Mutating a helical minibinder against an Oscillibacter PPC domain

The target was a PPC domain-containing protein from an unclassified Oscillibacter. The site was a broad surface of strands and loops, mixing aromatic and aliphatic side chains with several acidic ones. All structures here were predicted, and every statement about binding rests on those models, with nothing measured.

Target sequence: MDKAIARISRVLVLRLCRGEDIMGSIRAACEEHNIRAACIMSMVGSVQEAVFYDPRPDDSNPAGISYGDPLYVRYPAELISAHGEINILENGERSIHVHAAFADSEGRVSGGHLMGEGNKALNTVNIFIGIMDEVEFGVKYDPVLQAPCFCPREAKTT

Starting binder sequence: SFNQYLTAAQTLDLYQRLMPKLQKDAKELREKIKASGGKSKKDIAQLKHVLQKMGTAQKAIEKYAAQ

Predicted starting complex, target first:
């Protein structure tokens, strides 16, 4: 287990308007404010569209899973739950990792790992992002999974 | 493979695998609309949004294919 204690210094709040893309808006806001480590605390609203993927069993992989074909939510839907993290990858690019759930017009709940494109607000989506201090959200190779994985490390306050 | 952090190639593959599903759903909606004599407002609205999703997926395919 990798662990670190962090402090939430500020909360960035976004209100997305009709047709704005959820993942693109988070990315743009994080770039504007130079956010390197954060948690997605909450998202609430409704969507015109959303796309996501989910694990399936796959014993050919060290992790025991692969991902199935992507799914999409039927228009219109409520965005009923979302959370995740934001960090900087080894190549310097920002990762925005979000899991979300949606309820369609029939009340069926679906969701998974939100894809980076194609998640648009119907009328409004409110997003609450906890900015993390005293921590680095790094990446560490996991030899069991044979993959880079999220690794929190404590850091000095700057 | 395990994919906490997708490469551009893995992301491209996911959007490419989404496209046949959207194409099938659009075809089914067109058939329902034709069967209604062009009068099903619900199916017309759903088709509009499926076509918008196809456009978004195609833009994502183009973006990640260029990386």

The 67-residue binder had an N-terminal loop followed by two helices. The loop lay along the target near Ile65, Leu89 and Pro148, the first helix crossed target Tyr53, Pro70, Tyr72 and Met115, and the second ran past target Tyr75, Glu49 and Glu117. Each variant was built on and compared with the parent sequence, meaning the best design up to that point. Mutations always refer to the binder.

In the computational screen, Ser1→Gln/Tyr15→Val/Thr56→Asn was predicted to weaken binding. Gln1 and Asn56 kept their predecessors' hydrogen bonds. Tyr15, in the first helix, had rested on target Met115 and Glu117 and hydrogen-bonded to the backbone of Gly116 and Glu117, whereas valine reached only Met115. That shorter reach was the likeliest cost, even though binder Tyr64 picked up contact with Glu117.

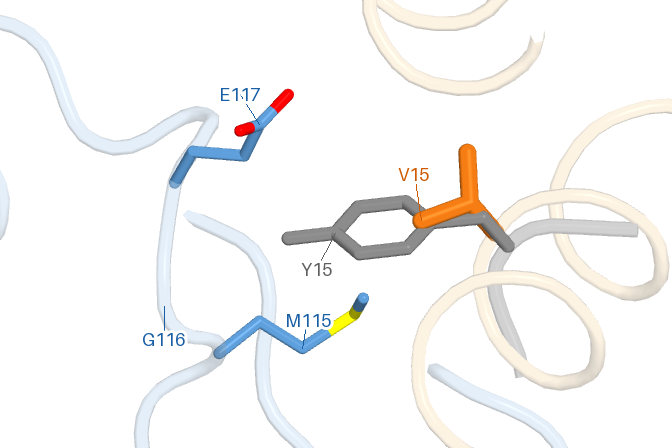
Tyr15→Val, with the old side chain in gray, the new one in orange, and target Met115, Gly116 and Glu117 in blue. Throughout, dashed lines are the polar contacts of just the one model drawn; a bond that most other predictions lack is treated as absent in the text.

Leu14→Val/Tyr15→Arg, compared with the parent sequence, was predicted to reduce affinity sharply. Leu14 had lain against target Tyr53 and Pro70, next to the contacts made by Tyr15. The variant could not be placed reliably on the target, so there were no new contacts to explain the drop or assign it to either mutation.

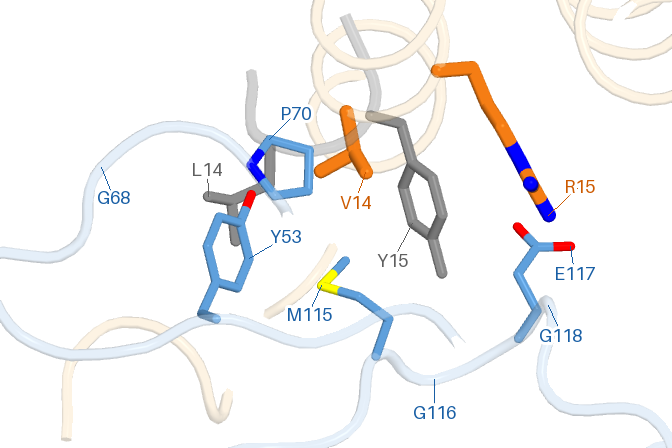
Leu14→Val/Tyr15→Arg, with target residues including Tyr53, Pro70, Met115 and Glu117.

In a word, the prediction for Gln52→Arg/Lys53→Val was "better". In the second helix, Gln52 had made no lasting contact, but arginine lay against target Glu49. Val53 kept the lysine's packing on target Glu49 and Tyr72, and binder Lys42 gained a salt bridge to target Glu106, while a few contacts elsewhere lapsed. Shifting the positive charge may have suited this acidic patch, though neither mutation was tested alone. This variant became the parent sequence.

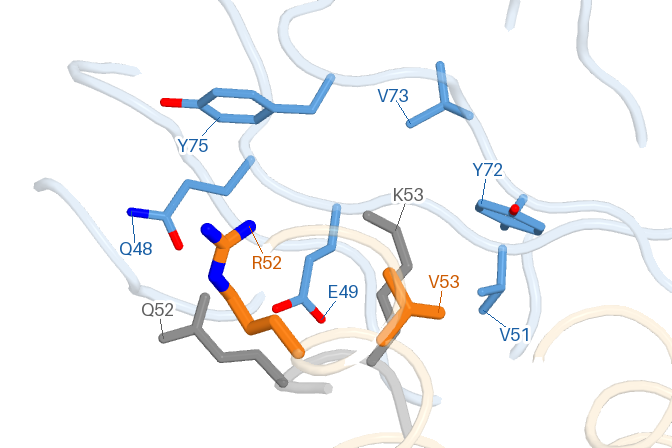
Gln52→Arg/Lys53→Val, with target residues including Glu49, Val51 and Tyr72.

According to the prediction, the Asn3→Asp/Lys24→Arg/Lys32→Arg variant bound about as well as the parent sequence. Asn3 in the loop had rested on target Pro148, while aspartate only grazed target Tyr67 and Ala147. Positions 24 and 32 stayed out of the interface and kept their charge.

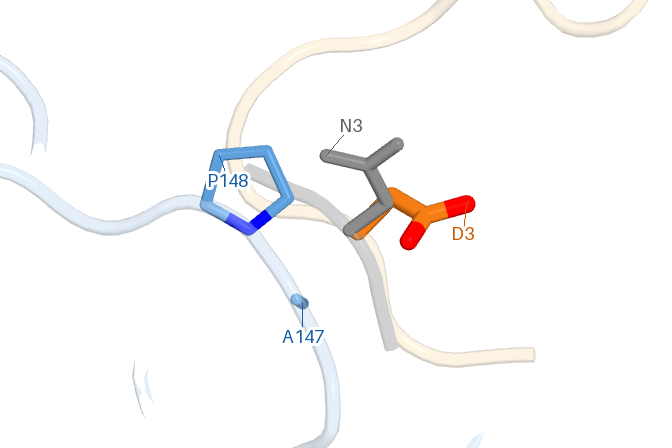
Asn3→Asp, with target Ala147 and Pro148.

Asn3→Asp/Lys27→Ala was predicted to leave binding essentially unchanged. Asp3 again gave up the contact with target Pro148, and position 27 in the first helix had no stable contact before or after. The packing of Asn3 seemed dispensable.

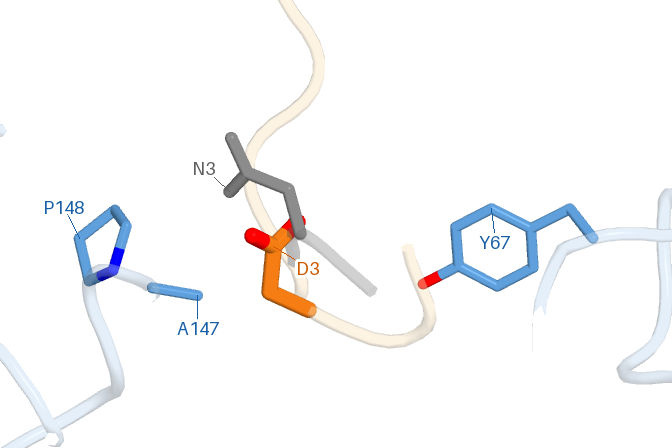
Asn3→Asp, with target Tyr67, Ala147 and Pro148.

Relative to the parent sequence, Tyr15→Ile/Asp25→Val/Gln46→Leu was expected to lower affinity. Like valine, Ile15 held on to target Met115 but lost Glu117. Val25 could not make the aspartate's hydrogen bond to target Tyr72, and Leu46 lost an already faint contact. Binder Leu14 and Leu18 also came away from target Pro70 and Val51, respectively. Position 15 was again a suspect, though not the only one.

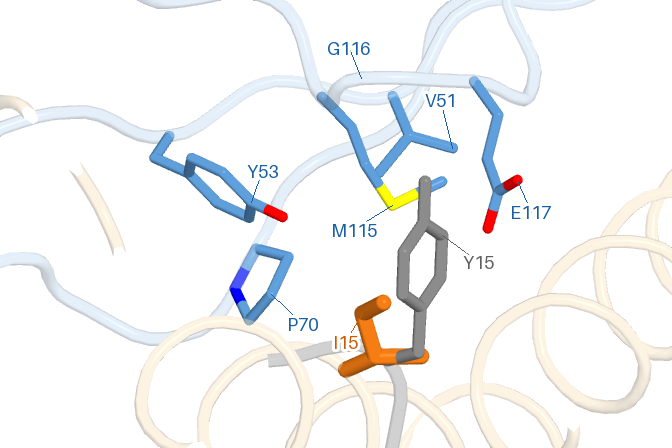
Tyr15→Ile, with target residues including Met115, Gly116 and Glu117.

For Phe2→Ile/Tyr5→Met/Gln46→Met, the one-word computed verdict was "worse". Tyr5 had fitted among target Leu89, Ser95, Val139, Pro148 and Cys149, but methionine touched only Leu89 and Pro148. Ile2 lost target Tyr67, and Met46 gained target Arg74. A flexible chain probably filled the largely nonpolar pocket at position 5 less well than a broad ring.

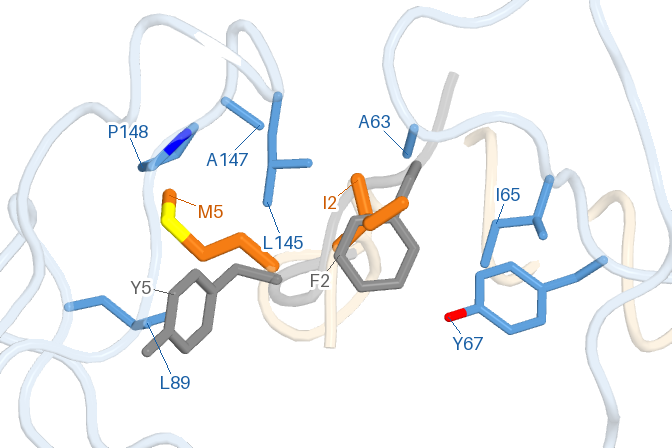
Phe2→Ile/Tyr5→Met, with target residues including Ile65, Tyr67, Leu89 and Pro148.

The models had Phe2→Gln/Val50→Ala/Lys63→Phe binding less well than the parent sequence. Gln2 only skimmed the area where phenylalanine had covered target Ala63, Ile65 and Tyr67, and Ala50 barely reached target Tyr72, on which valine had rested. Near the end of the second helix, Phe63 could not replace the lysine's salt bridge to target Glu117. Any of these losses might have contributed.

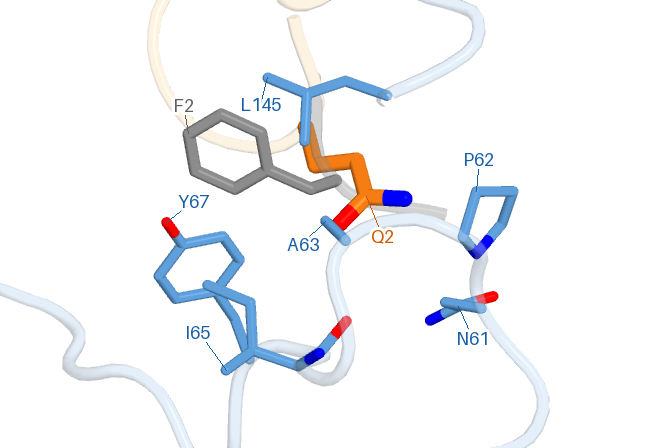
Phe2→Gln, with target residues including Ala63, Ile65 and Tyr67.

In the screen, Asp25→Met/His49→Tyr was predicted to weaken binding. Binder His49 had hydrogen-bonded to the backbone of target Gln48 and Val73 while lying against Glu49, Tyr72 and Tyr75. Tyrosine made neither bond and packed only on Gln48 and Tyr75, suggesting that the compact, polar imidazole fitted better. Met25 traded its hydrogen bond for packing on target Tyr72 and Arg74, and binder Lys21 lost its contacts nearby.

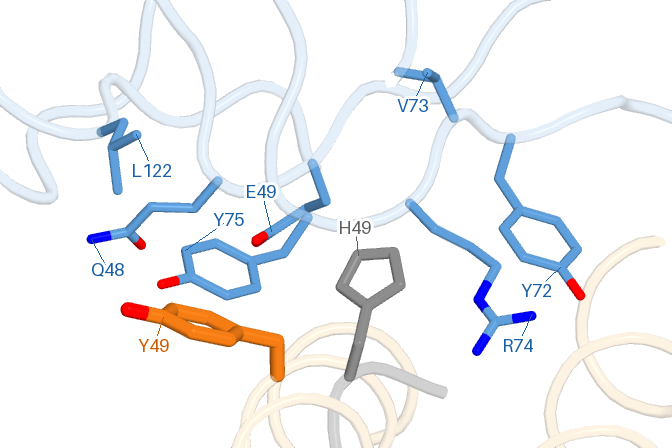
His49→Tyr, with target residues including Gln48, Glu49, Val73 and Tyr75.

Phe2→Gly/Asn3→Ser/Asp13→Asn was predicted to preserve the affinity of the parent sequence. Glycine surrendered nearly all the packing of Phe2, but Ser3 hydrogen-bonded to the backbone of target Pro148, and binder Arg17 bonded to that of target Tyr67 and Gly68. Position 13 stayed clear of the target. Either the ring at position 2 mattered little or the new bonds compensated.

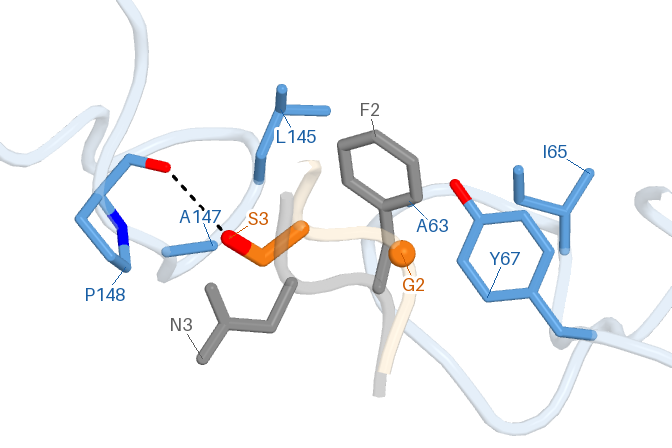
Phe2→Gly/Asn3→Ser, with target residues including Ile65, Tyr67 and Pro148.

Summed up briefly, Asn3→Met/Leu18→Val/Lys63→Glu was predicted to be worse. Met3 moved from target Pro148 to Tyr67. Leu18 in the first helix had spanned target Val51 and Pro70, but the shorter valine reached only Pro70. Glu63 replaced a salt bridge with a like charge beside target Glu117, and binder Lys42 lost its salt bridge too. Repulsion and thinner packing were both plausible causes.

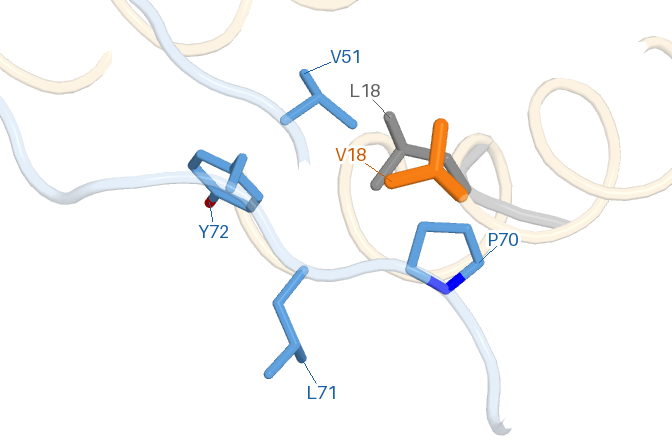
Leu18→Val, with target Val51, Pro70, Leu71 and Tyr72.

By the prediction, Asn3→Leu/Asp25→Phe bound much as the parent sequence did. Leu3 settled on target Tyr67, and Phe25 exchanged the hydrogen bond to target Tyr72 for packing on Tyr72 and Arg74, while binder Lys21 lost contact. Similar changes had accompanied Met25, which pointed toward His49→Tyr as the costlier mutation in that earlier variant.

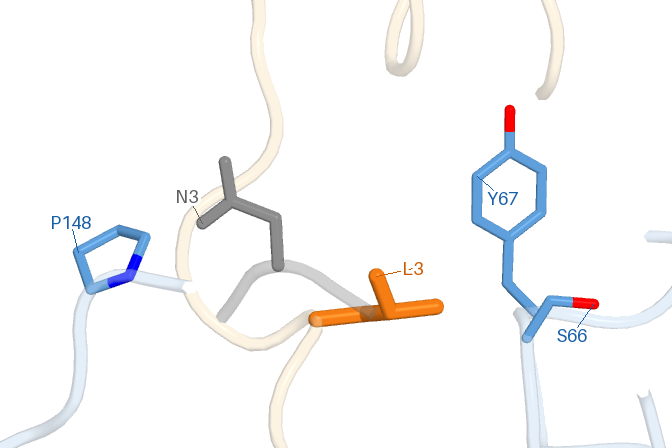
Asn3→Leu, with target Ser66, Tyr67 and Pro148.

The screen predicted that Leu14→Ile/Tyr15→Arg/Leu18→Arg would leave binding about the same. Ile14 and Arg18 kept the leucines' contacts, and both added target Met115. Arg15 lay along target Met115 and Glu117, with a salt bridge to Glu117 in place of the tyrosine's backbone hydrogen bond. Arginine's long aliphatic stem could apparently stand in for hydrophobic packing. Arg15 was therefore tolerated here, unlike in its pairing with Val14 on the earlier parent sequence.

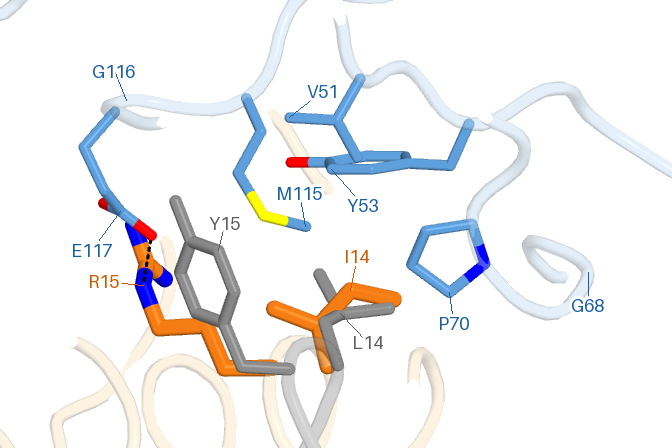
Leu14→Ile/Tyr15→Arg, with target residues including Tyr53, Pro70, Met115 and Glu117.

Set against the parent sequence, Phe2→Tyr/Leu22→Phe was expected to maintain affinity. Tyr2 kept target Ala63 but lost Ile65 and Tyr67, while Phe22 in the first helix rested on target Tyr72 as leucine had. Both positions seemed able to accept these larger side chains without benefiting.

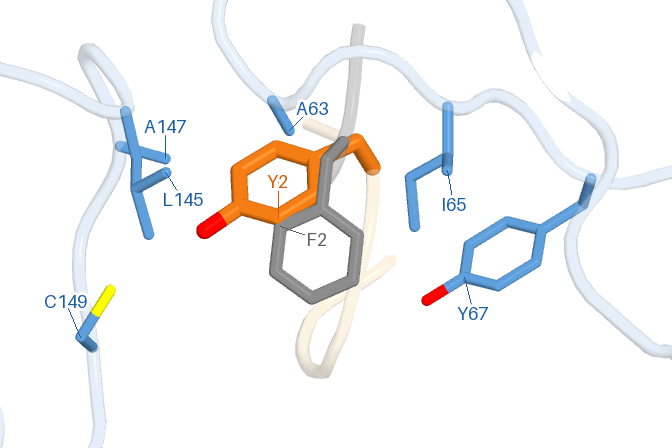
Phe2→Tyr, with target residues including Ala63, Ile65 and Tyr67.

The predicted result for Ser1→Tyr/Leu6→Met/Tyr15→Ile was, in a word, "worse". Tyr1 lost the serine's marginal contact with target Asn61, and Met6 kept the leucine's packing on target Tyr53. Ile15 once more touched Met115 without reaching Glu117 on the target. With so little changing at the other two positions, this strengthened the case against short, branched side chains at 15.

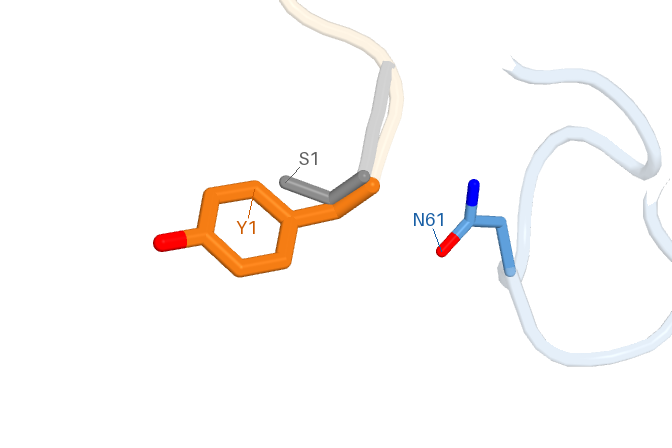
Ser1→Tyr, with target Asn61.

According to the models, Phe2→Trp/Val53→Ile/Tyr64→Val bound worse than the parent sequence. Trp2 kept the phenylalanine's contacts, added target Leu145 and Ala147, and hydrogen-bonded to target Tyr67. Ile53 packed as valine had. Val64 lost a slight contact with target Glu117, while binder Asn3 and Lys63 lost some packing. The contacts did not clearly explain this outcome.

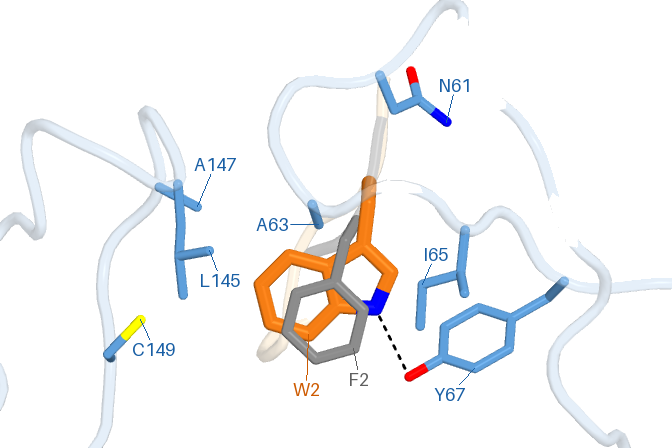
Phe2→Trp, with target residues including Ile65, Tyr67, Leu145 and Ala147.

In the screen, Pro20→Ala/Lys24→Arg/Lys27→Ala was predicted to strengthen binding. None of these first-helix positions made lasting contact with the target before or after. The gains appeared in the loop, where binder Ser1 met target Gln146, and Phe2 touched target Ser66 and formed a backbone-to-backbone hydrogen bond with Leu145. Binder Val53 lost contact with target Tyr72. Proline disrupts helical hydrogen bonding, so alanine may have steadied the helix. The other two mutations had each appeared in neutral variants, which fitted that reading, but Pro20→Ala was never isolated. This variant became the parent sequence.

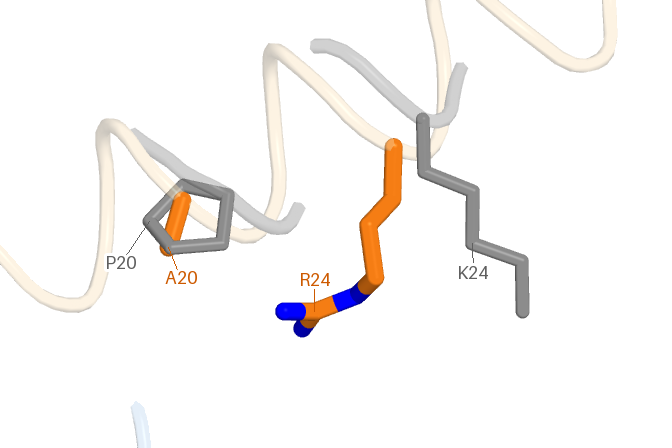
Pro20→Ala/Lys24→Arg, with no target residue near enough to be drawn.

Tyr15→Gln/Lys21→Phe/Tyr64→Phe, compared with this parent sequence, was predicted to reduce affinity. Phe21 kept the lysine's packing on target Leu71 and Tyr72, and Phe64 rested on target Glu117. Gln15 retained only target Met115, and the recently gained loop contacts disappeared. Polarity alone seemed insufficient at position 15 when the side chain did not engage Glu117.

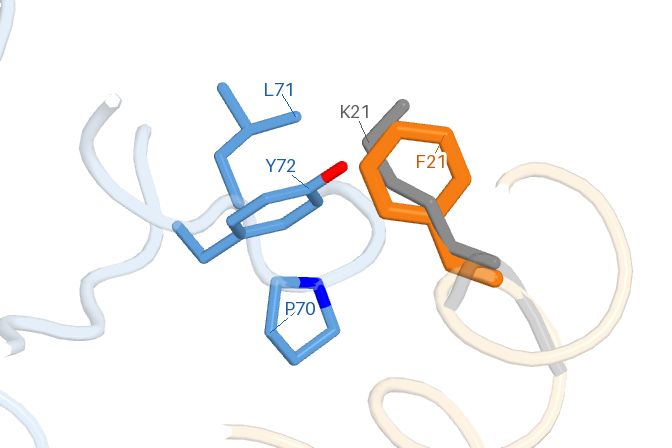
Lys21→Phe, with target Pro70, Leu71 and Tyr72.

The best design overall carried Pro20→Ala/Lys24→Arg/Lys27→Ala/Gln52→Arg/Lys53→Val. It had a confidently modelled interface and was predicted to bind far better than the starting binder.

Final binder sequence: SFNQYLTAAQTLDLYQRLMAKLQRDAAELREKIKASGGKSKKDIAQLKHVLRVMGTAQKAIEKYAAQ

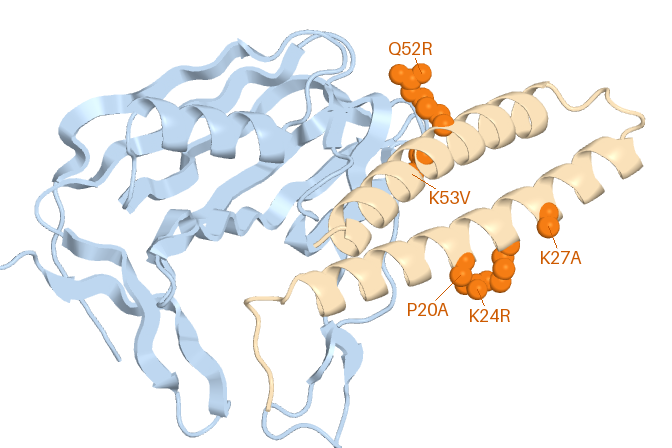
The final complex, with the target in pale blue, the binder in pale orange and the side chains that differ from the start as orange spheres.

Because every variant combined mutations, the preferences at single positions remained inferences. In the loop, the predictions favored keeping Tyr5 in the pocket around target Leu89, Val139 and Pro148. Position 3 was permissive, and extra bulk at position 2 brought no predicted gain. In the first helix, they favored leucine or isoleucine at 14 against target Tyr53 and Pro70, a side chain at 18 long enough to reach target Val51, and hydrophobic packing from 22 onto target Tyr72. Position 15 did best when it engaged both Met115 and Glu117 on the target, as tyrosine did and arginine could in one setting. On the face away from the target, the favored design had alanine in place of proline at 20.

In the second helix, the predictions favored His49 for hydrogen bonding to the target backbone, Val50 on target Tyr72, Arg52 with Val53 beside target Glu49, and Lys63 paired with target Glu117. They argued for avoiding valine, isoleucine or glutamine at 15, valine at 14 or 18, methionine at 5, tyrosine at 49, and any replacement at 63 that removed or reversed the positive charge.